# Antibody Fv variants against a DUF771 domain-containing protein

The target is a DUF771 domain-containing protein: METTLKINPEITITLPEDKVIVDRSEYEQLKREADYRGLWDVTELKNRYHRDKEWFKRNVFSPYERELRDRIVMYPHGGKSSYLCKPIPFDDFVQSHFPEISKRAEK

The starting Fv, with heavy (HC) and light (LC) chains each numbered sequentially: VH: QVQLVQSGAEVKKPGASVKVSCKAFGYTDTNVFIHWVRQAPGQGLEWVGWIYISDGDTNYAQKFQGRVTMTRDTSISTAYMELSRLRSDDTAVYYCARTGPGLPSGAGFAYWGQGTMVTVSS VL: DIQMTQSPSSVSASVGDRVTIACRASQSVDYLVNWYQQRPGKAPQLLIYAADLLASGVPSRFSGSGSGTDFTLTINSLQPEDFATYYCQQADGNSDTFGGGTKLEIK

Predicted starting complex, target first:
Amino acid sequence: METTLKINPEITITLPEDKVIVDRSEYEQLKREADYRGLWDVTELKNRYHRDKEWFKRNVFSPYERELRDRIVMYPHGGKSSYLCKPIPFDDFVQSHFPEISKRAEK
Amino acid sequence: QVQLVQSGAEVKKPGASVKVSCKAFGYTDTNVFIHWVRQAPGQGLEWVGWIYISDGDTNYAQKFQGRVTMTRDTSISTAYMELSRLRSDDTAVYYCARTGPGLPSGAGFAYWGQGTMVTVSS
Amino acid sequence: DIQMTQSPSSVSASVGDRVTIACRASQSVDYLVNWYQQRPGKAPQLLIYAADLLASGVPSRFSGSGSGTDFTLTINSLQPEDFATYYCQQADGNSDTFGGGTKLEIK
Repeated sequence: METTLKINPEITITLPEDKVIVDRSEYEQLKREADYRGLWDVTELKNRYHRDKEWFKRNVFSPYERELRDRIVMYPHGGKSSYLCKPIPFDDFVQSHFPEISKRAEK
Repeated sequence: QVQLVQSGAEVKKPGASVKVSCKAFGYTDTNVFIHWVRQAPGQGLEWVGWIYISDGDTNYAQKFQGRVTMTRDTSISTAYMELSRLRSDDTAVYYCARTGPGLPSGAGFAYWGQGTMVTVSS
Repeated sequence: DIQMTQSPSSVSASVGDRVTIACRASQSVDYLVNWYQQRPGKAPQLLIYAADLLASGVPSRFSGSGSGTDFTLTINSLQPEDFATYYCQQADGNSDTFGGGTKLEIK
């Protein structure tokens, strides 16, 4: 004969003073904002996307110039100037256009 | 799949204005240029200008500067072209057009509206 | 605005012929030239974009070439349904000017 006991304990979980509970979406937004400060140059693009300047020039900056110039990306004006990208808007742009950027890059 | 539906034909007198609408169905991304192209009877295609839907920025062909205004209402996915001080040589079919979804603006117009005939006669 | 000079203005050819249509830009437009077919009473349809890429659903008998200022559309083995008017268009910079058109008539 087997006897089974069921208990319904009241459990209190205390958070450490250095921790809080936040919505995951709010946490991910704050983390992204902390990571994406300033302007990204092509060195930063290489570090984040693992693609060099020429890849971005061919597949992103040139084909999407009307969308990007002076809205999201500062284009070089000649000489030694470089591309400078607003981090959050640029990453959003690349992700939302990724299927077509990838298709172009495969040529 | 993207579909562009334009407003109906218009008959106007010289000196009046006309406003043509272009409603997008099947895709509502605001990172798109809507272009306007006209074609007079028996003539070629003539680019009028574009509007960028995201921010309302516009660029008009030099010929139309000062007479054309392009606007949009993103809440109903509709672009507008208004042409003022109409002349008889503004009689044409007016098309709206755009690139495929996610393609850059330079990738050609894969989607065209059905055209709106605007007739200017006294 | 960049001028696009299209030639010839009309051409008569027989089914099975090869037809070549030329377009010249008033300044370099790199490879940013598109080609359209327009049948009577219809809106134009995209044939070629970025000088040499076929649009979706376009038969392989159509091809494009060129860069800089000189561009061509070639139709190999002309078919009866190819009777139409053809337009080139530049898409460089902020304007999108069209060529004057080439009417292709089938003998």

All structures and binding effects described here are predicted by computation, and none has been measured.

## HC Y52F

HC Y52F leaves computed binding about the same. In CDR-H2, Phe52 rests against target Glu67 and Arg71 as tyrosine does, suggesting that the hydroxyl adds little. The starting Fv remains the parent sequence, which is replaced only when a variant improves on it.

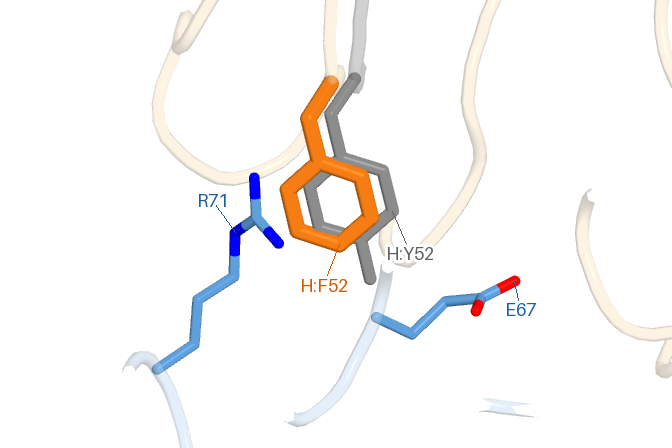
HC Y52F beside target Glu67 and Arg71, with the old side chain gray, the new one orange and target residues blue. Here and below, any dashes link polar atoms that lie close in one sampled model; a bond that most other predictions lack is treated as absent in the text.

## HC F33W and LC S95D

With HC F33W and LC S95D, computed binding goes down. In the parent sequence, HC Phe33 contacts target Arg66 and Glu67, and the LC Ser95 backbone hydrogen-bonds to that arginine. The variant cannot be placed reliably; a bulkier ring or an altered loop might disturb this arrangement.

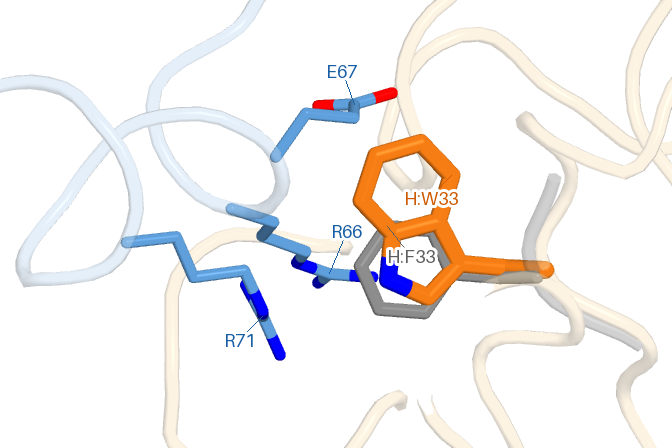
HC F33W overlaid on the parent pose, near target Arg66, Glu67 and Arg71.

## HC Y52L and D55S

HC Y52L with D55S is less likely to bind, by the model. The pair removes both the ring against target Arg71 and the carboxylate that forms a salt bridge with it. Either loss could matter, and the new contacts are uncertain.

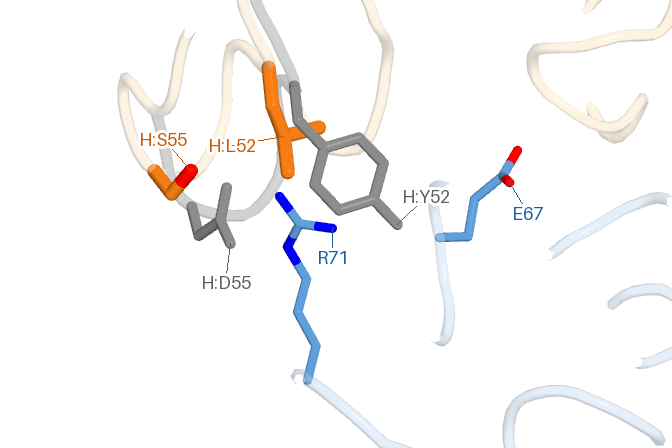
HC Y52L and D55S with target Glu67 and Arg71.

## HC P104M

Computed binding falls with HC P104M. Pro104 in CDR-H3 lies against target Pro63 and Tyr64. No dependable structure emerges with methionine, but proline's compact ring and constrained backbone plausibly fit here better than a long, flexible side chain.

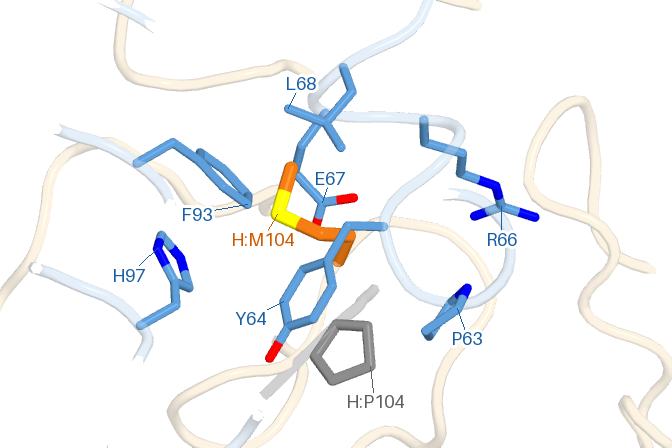
HC P104M overlaid on the parent pose, with target residues including Pro63 and Tyr64.

## LC L53R, D92S and D96N

Together, LC L53R, D92S and D96N lower computed binding. Originally, LC Leu53 has no persistent contact, Asp92 grazes target Arg66, and LC Asp96 forms a salt bridge with it. The variant's geometry is unresolved, but removing two acids and adding a base probably suits this arginine-rich site poorly.

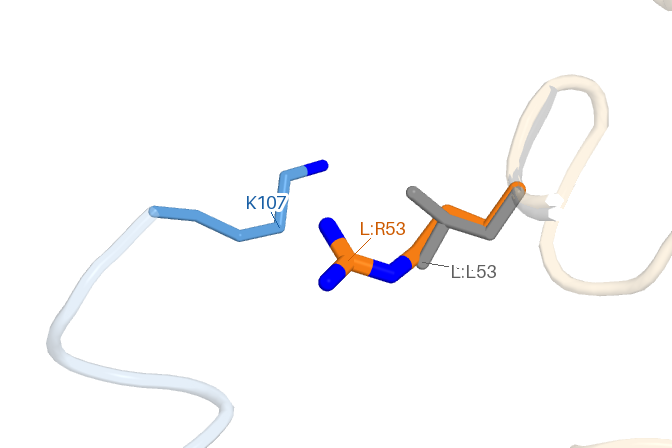
LC L53R overlaid on the parent pose, near target Lys107.

## HC D55Q, L103V and P104H

The model rates HC D55Q, L103V and P104H together as less likely to bind. They replace, respectively, a salt-bridge partner of target Arg71, the leucine against target Glu100 and the proline against target Pro63 and Tyr64. The new contacts are unclear, and the three effects cannot be separated.

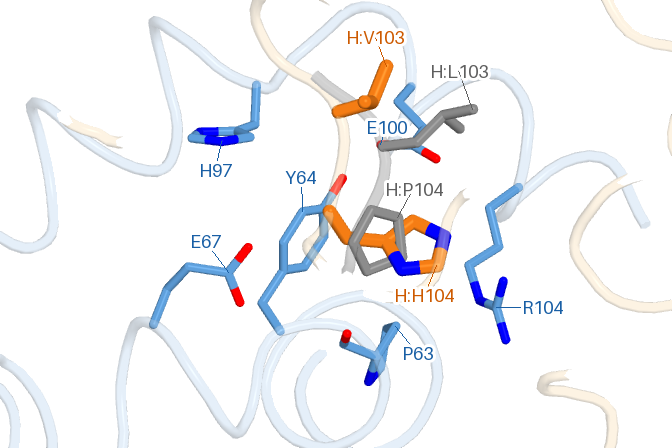
HC P104H and L103V with target residues including Pro63, Tyr64 and Glu100.

## LC L53R and G93E

Computed binding goes down with LC L53R and G93E. LC Gly93 hydrogen-bonds through its backbone to target Arg66, while LC Leu53 has no steady partner. The variant has no reliable placement; losing glycine's flexibility or adding positive charge near target Lys107 could be responsible.

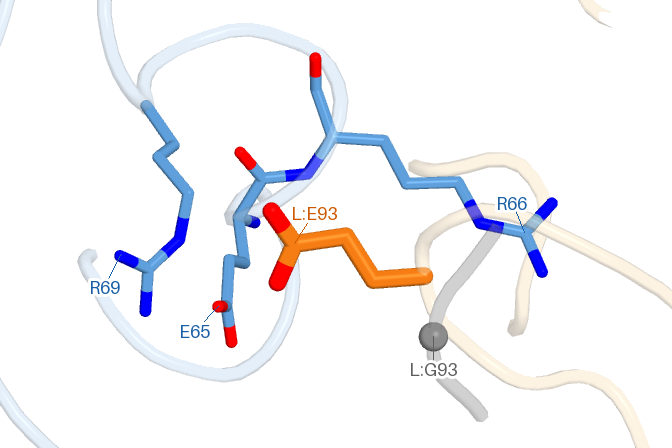
LC G93E overlaid on the parent pose, near target Glu65, Arg66 and Arg69.

## HC F33Q and S105E

HC F33Q with S105E reduces computed binding. Both original residues meet target Glu67, HC Phe33 through packing and Ser105 through a backbone hydrogen bond. The resulting structure is uncertain, but the lost ring and an acid placed beside another acid are plausible costs.

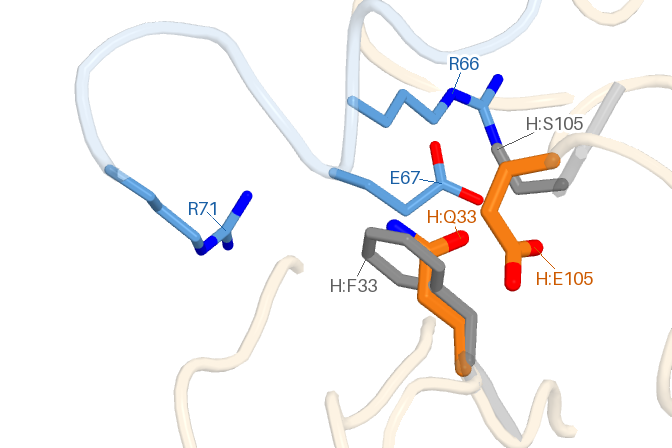
HC S105E and F33Q overlaid on the parent pose, near target Arg66, Glu67 and Arg71.

## HC Y52W

With HC Y52W, computed binding is essentially unchanged. Tryptophan keeps the contacts with target Glu67 and Arg71, and HC Ser105 gains a hydrogen bond to target Arg66 without evident benefit. The three aromatic residues appear interchangeable here, and tyrosine stays.

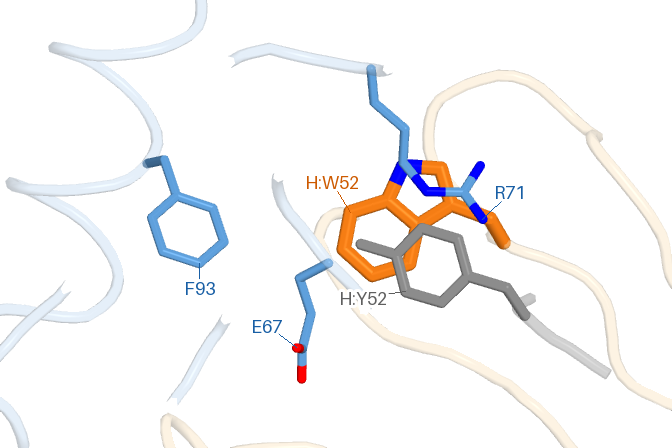
HC Y52W with target Glu67, Arg71 and Phe93.

## LC N94D

LC N94D is about as likely to bind as the parent sequence, by the model. Asparagine and aspartate both only brush target Arg66, so the added CDR-L3 charge forms no salt bridge. The starting Fv is still the parent sequence.

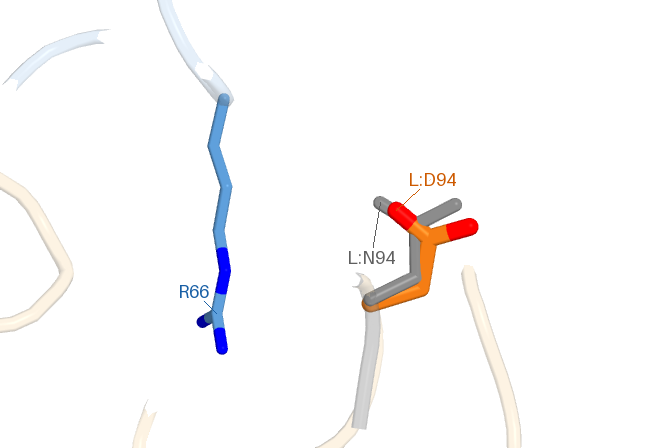
LC N94D beside target Arg66.

## LC L53D

Computed binding goes up with LC L53D. Neither residue at this CDR-L2 position touches the target consistently, so direct contacts do not explain the gain. Longer-range attraction to target Lys107 is plausible, and would fit the decline of both variants carrying arginine here. LC Asp53 enters the parent sequence.

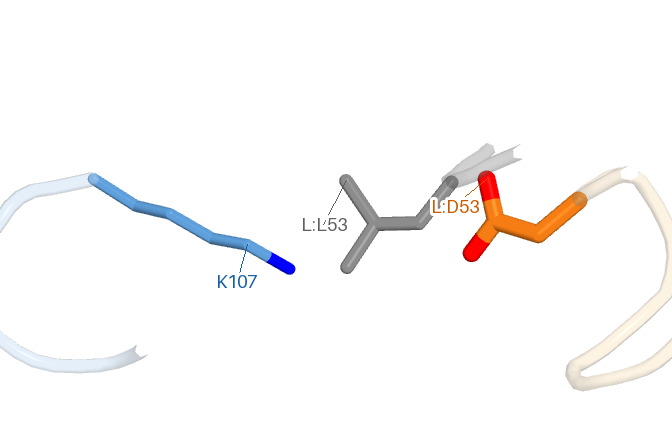
LC L53D near target Lys107.

## HC P104L and LC D96E

HC P104L with LC D96E sends computed binding sharply down. The mutations alter the proline against target Pro63 and Tyr64 and lengthen the acid paired with target Arg66. No trustworthy pose results. Preserving hydrophobicity and charge is apparently insufficient, although either mutation could dominate.

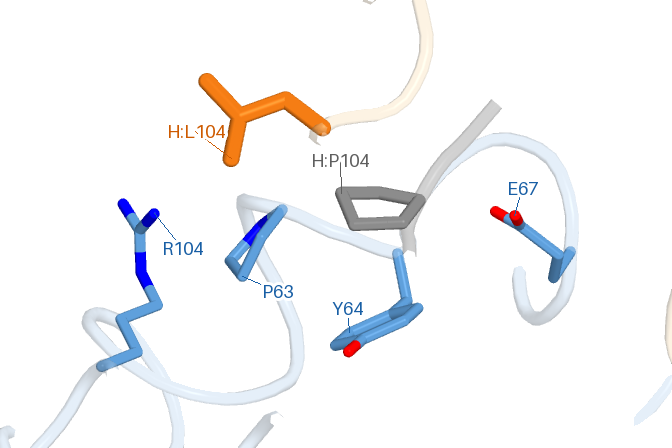
HC P104L overlaid on the parent pose, with target residues including Pro63 and Tyr64.

## HC G102A and S105N

By the model, HC G102A with S105N is less likely to bind. The original residues make backbone hydrogen bonds to target Tyr64 and Glu67, respectively. Larger side chains may distort CDR-H3, though the variant's arrangement is undetermined.

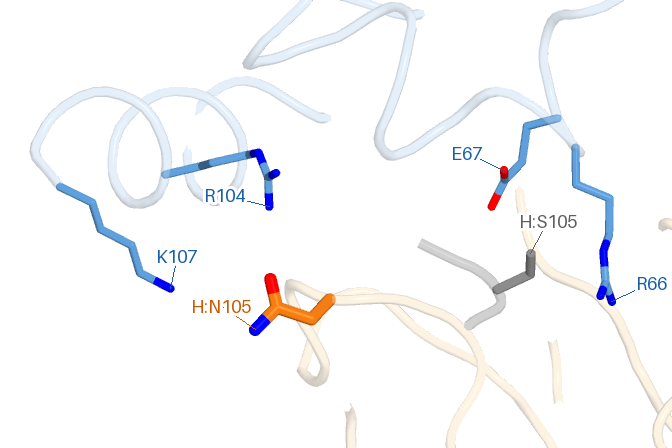
HC S105N overlaid on the parent pose, with target residues including Arg66 and Glu67.

## LC N94L

Computed binding holds roughly level with LC N94L. Leucine lies against target Arg66 and Arg69, where asparagine only skims the former. New hydrogen bonds join HC Ser105 to target Glu67, HC Gly106 to target Pro63, and LC Tyr31 to target Arg58, while HC Gly102 loses its bond to target Tyr64. The rearrangement brings no clear advantage, and the mutation is set aside.

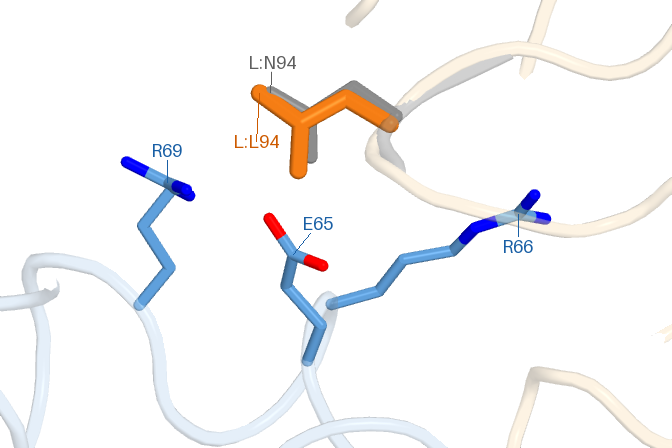
LC N94L near target Glu65, Arg66 and Arg69, with the parent overlaid on the new pose.

## HC G102V, HC P104W and LC N94T

Combining HC G102V and P104W with LC N94T makes binding far less likely, by the model. The LC position has only marginal contact, whereas both HC positions meet target Tyr64. Crowding in CDR-H3 is a reasonable inference, but no reliable structure confirms it.

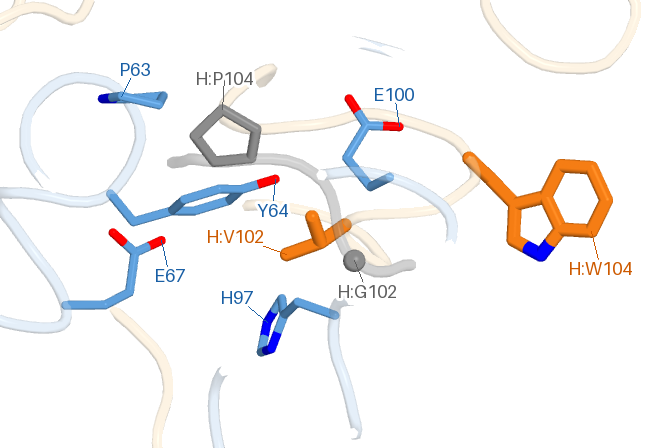
HC G102V and P104W with target residues including Pro63 and Tyr64.

## LC D30E, D92H and N94L

LC D30E, D92H and N94L together raise computed binding. In CDR-L1, Asp30 has no steady partner, but the longer Glu30 forms a salt bridge with target Lys57 and a hydrogen bond with target Ser62. LC His92, like aspartate, only grazes target Arg66. LC Leu94 again contacts target Arg66 and Arg69, with the same exchange of hydrogen bonds elsewhere.

Since N94L alone is neutral, glutamate's reach is an attractive explanation, although it is not isolated. All three mutations join the parent sequence.

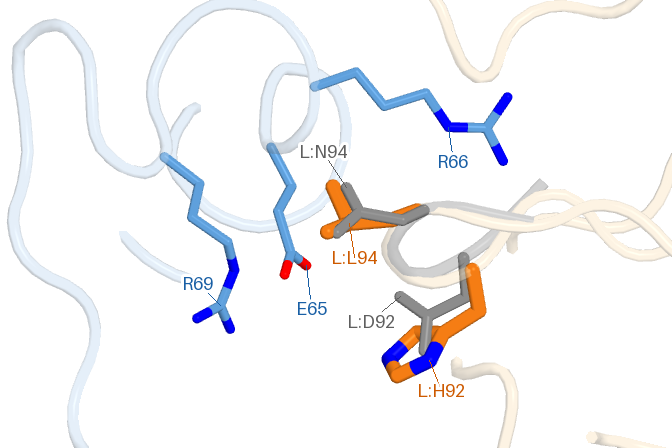
LC N94L and D92H near target Glu65, Arg66 and Arg69, with the parent overlaid on the new pose.

## LC E30D and H92Y

With LC E30D and H92Y, computed binding goes down. The shorter acid loses both the salt bridge and the hydrogen bond, merely brushing target Arg58 and Ser62. LC Tyr92 stays as peripheral to target Arg66 as histidine. This supports a role for length at LC position 30, without excluding a cost from tyrosine. Neither mutation is kept.

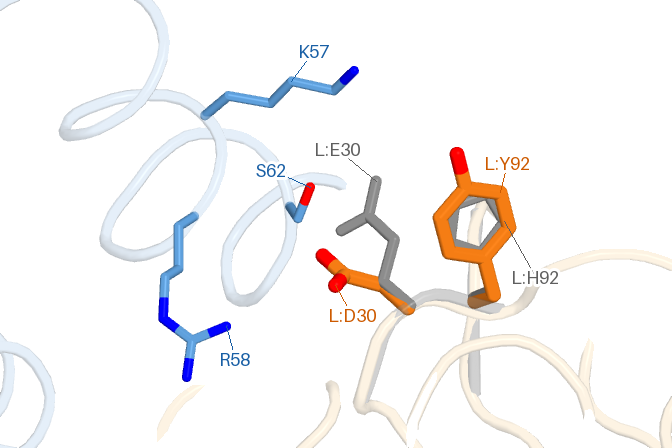
LC E30D and H92Y with target Lys57, Arg58 and Ser62.

## HC Y52N and G106S

HC Y52N with G106S is more likely to bind, by the model. HC Tyr52, by now touching only target Arg71, gives way to an asparagine without lasting contact. HC Ser106 hydrogen-bonds to the backbone of target Pro63, as glycine does, and also nestles against that residue. The added packing may outweigh the lost ring, but neither mutation is tested alone. Both are kept.

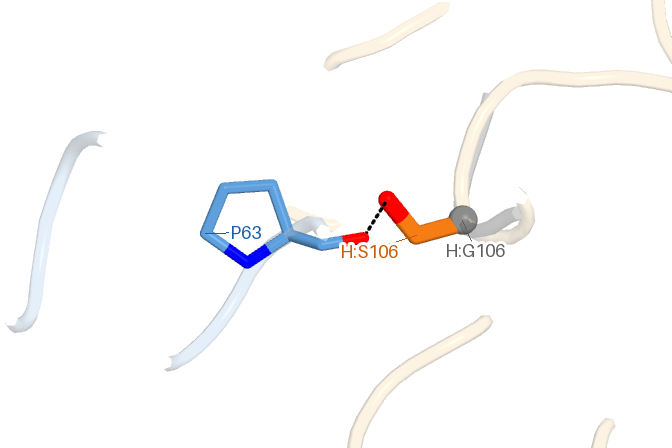
HC G106S beside target Pro63.

## What the predictions favor

The best design carries HC Y52N and G106S with LC D30E, L53D, D92H and N94L. By the model, it is far more likely to bind than the starting Fv.

Its sequence is: VH: QVQLVQSGAEVKKPGASVKVSCKAFGYTDTNVFIHWVRQAPGQGLEWVGWINISDGDTNYAQKFQGRVTMTRDTSISTAYMELSRLRSDDTAVYYCARTGPGLPSSAGFAYWGQGTMVTVSS VL: DIQMTQSPSSVSASVGDRVTIACRASQSVEYLVNWYQQRPGKAPQLLIYAADDLASGVPSRFSGSGSGTDFTLTINSLQPEDFATYYCQQAHGLSDTFGGGTKLEIK

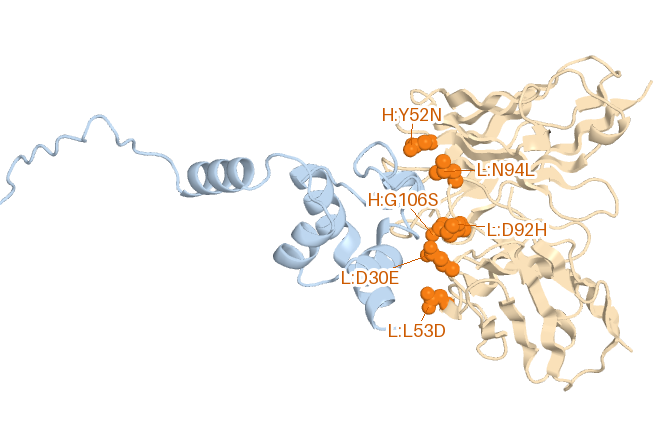
The final complex, with the target pale blue, the binder pale orange and side chains that differ from the start as orange spheres.

The predictions favor a binder that surrounds target Arg66. LC Asp96 supplies a salt bridge, the backbones of LC Ala91, Gly93 and Ser95 supply hydrogen bonds, and HC Phe33, HC Trp50 and LC Leu94 provide aromatic or aliphatic packing.

Against target Pro63, Tyr64 and Glu67, they favor a compact CDR-H3, with proline at HC 104 and serines at 105 and 106. HC Leu103 adds contact with target Glu100.

Acids are favored opposite the surrounding basic residues. In the final model, HC Asp55 pairs with target Arg71 and LC Asp52 with target Lys107. LC Asp53, initially without a partner, now bridges to target Arg104 and Lys107. The longer glutamate appears preferable at LC 30, although it retains only its bond to target Ser62 in this model.

HC 52 and LC 94 tolerate several side chains. The predictions disfavor replacing HC Pro104 and, on the less direct evidence of combined mutations, replacing HC Phe33, enlarging HC Gly102, HC Ser105 or LC Gly93, altering HC Asp55 or LC Asp96, and placing arginine at LC 53.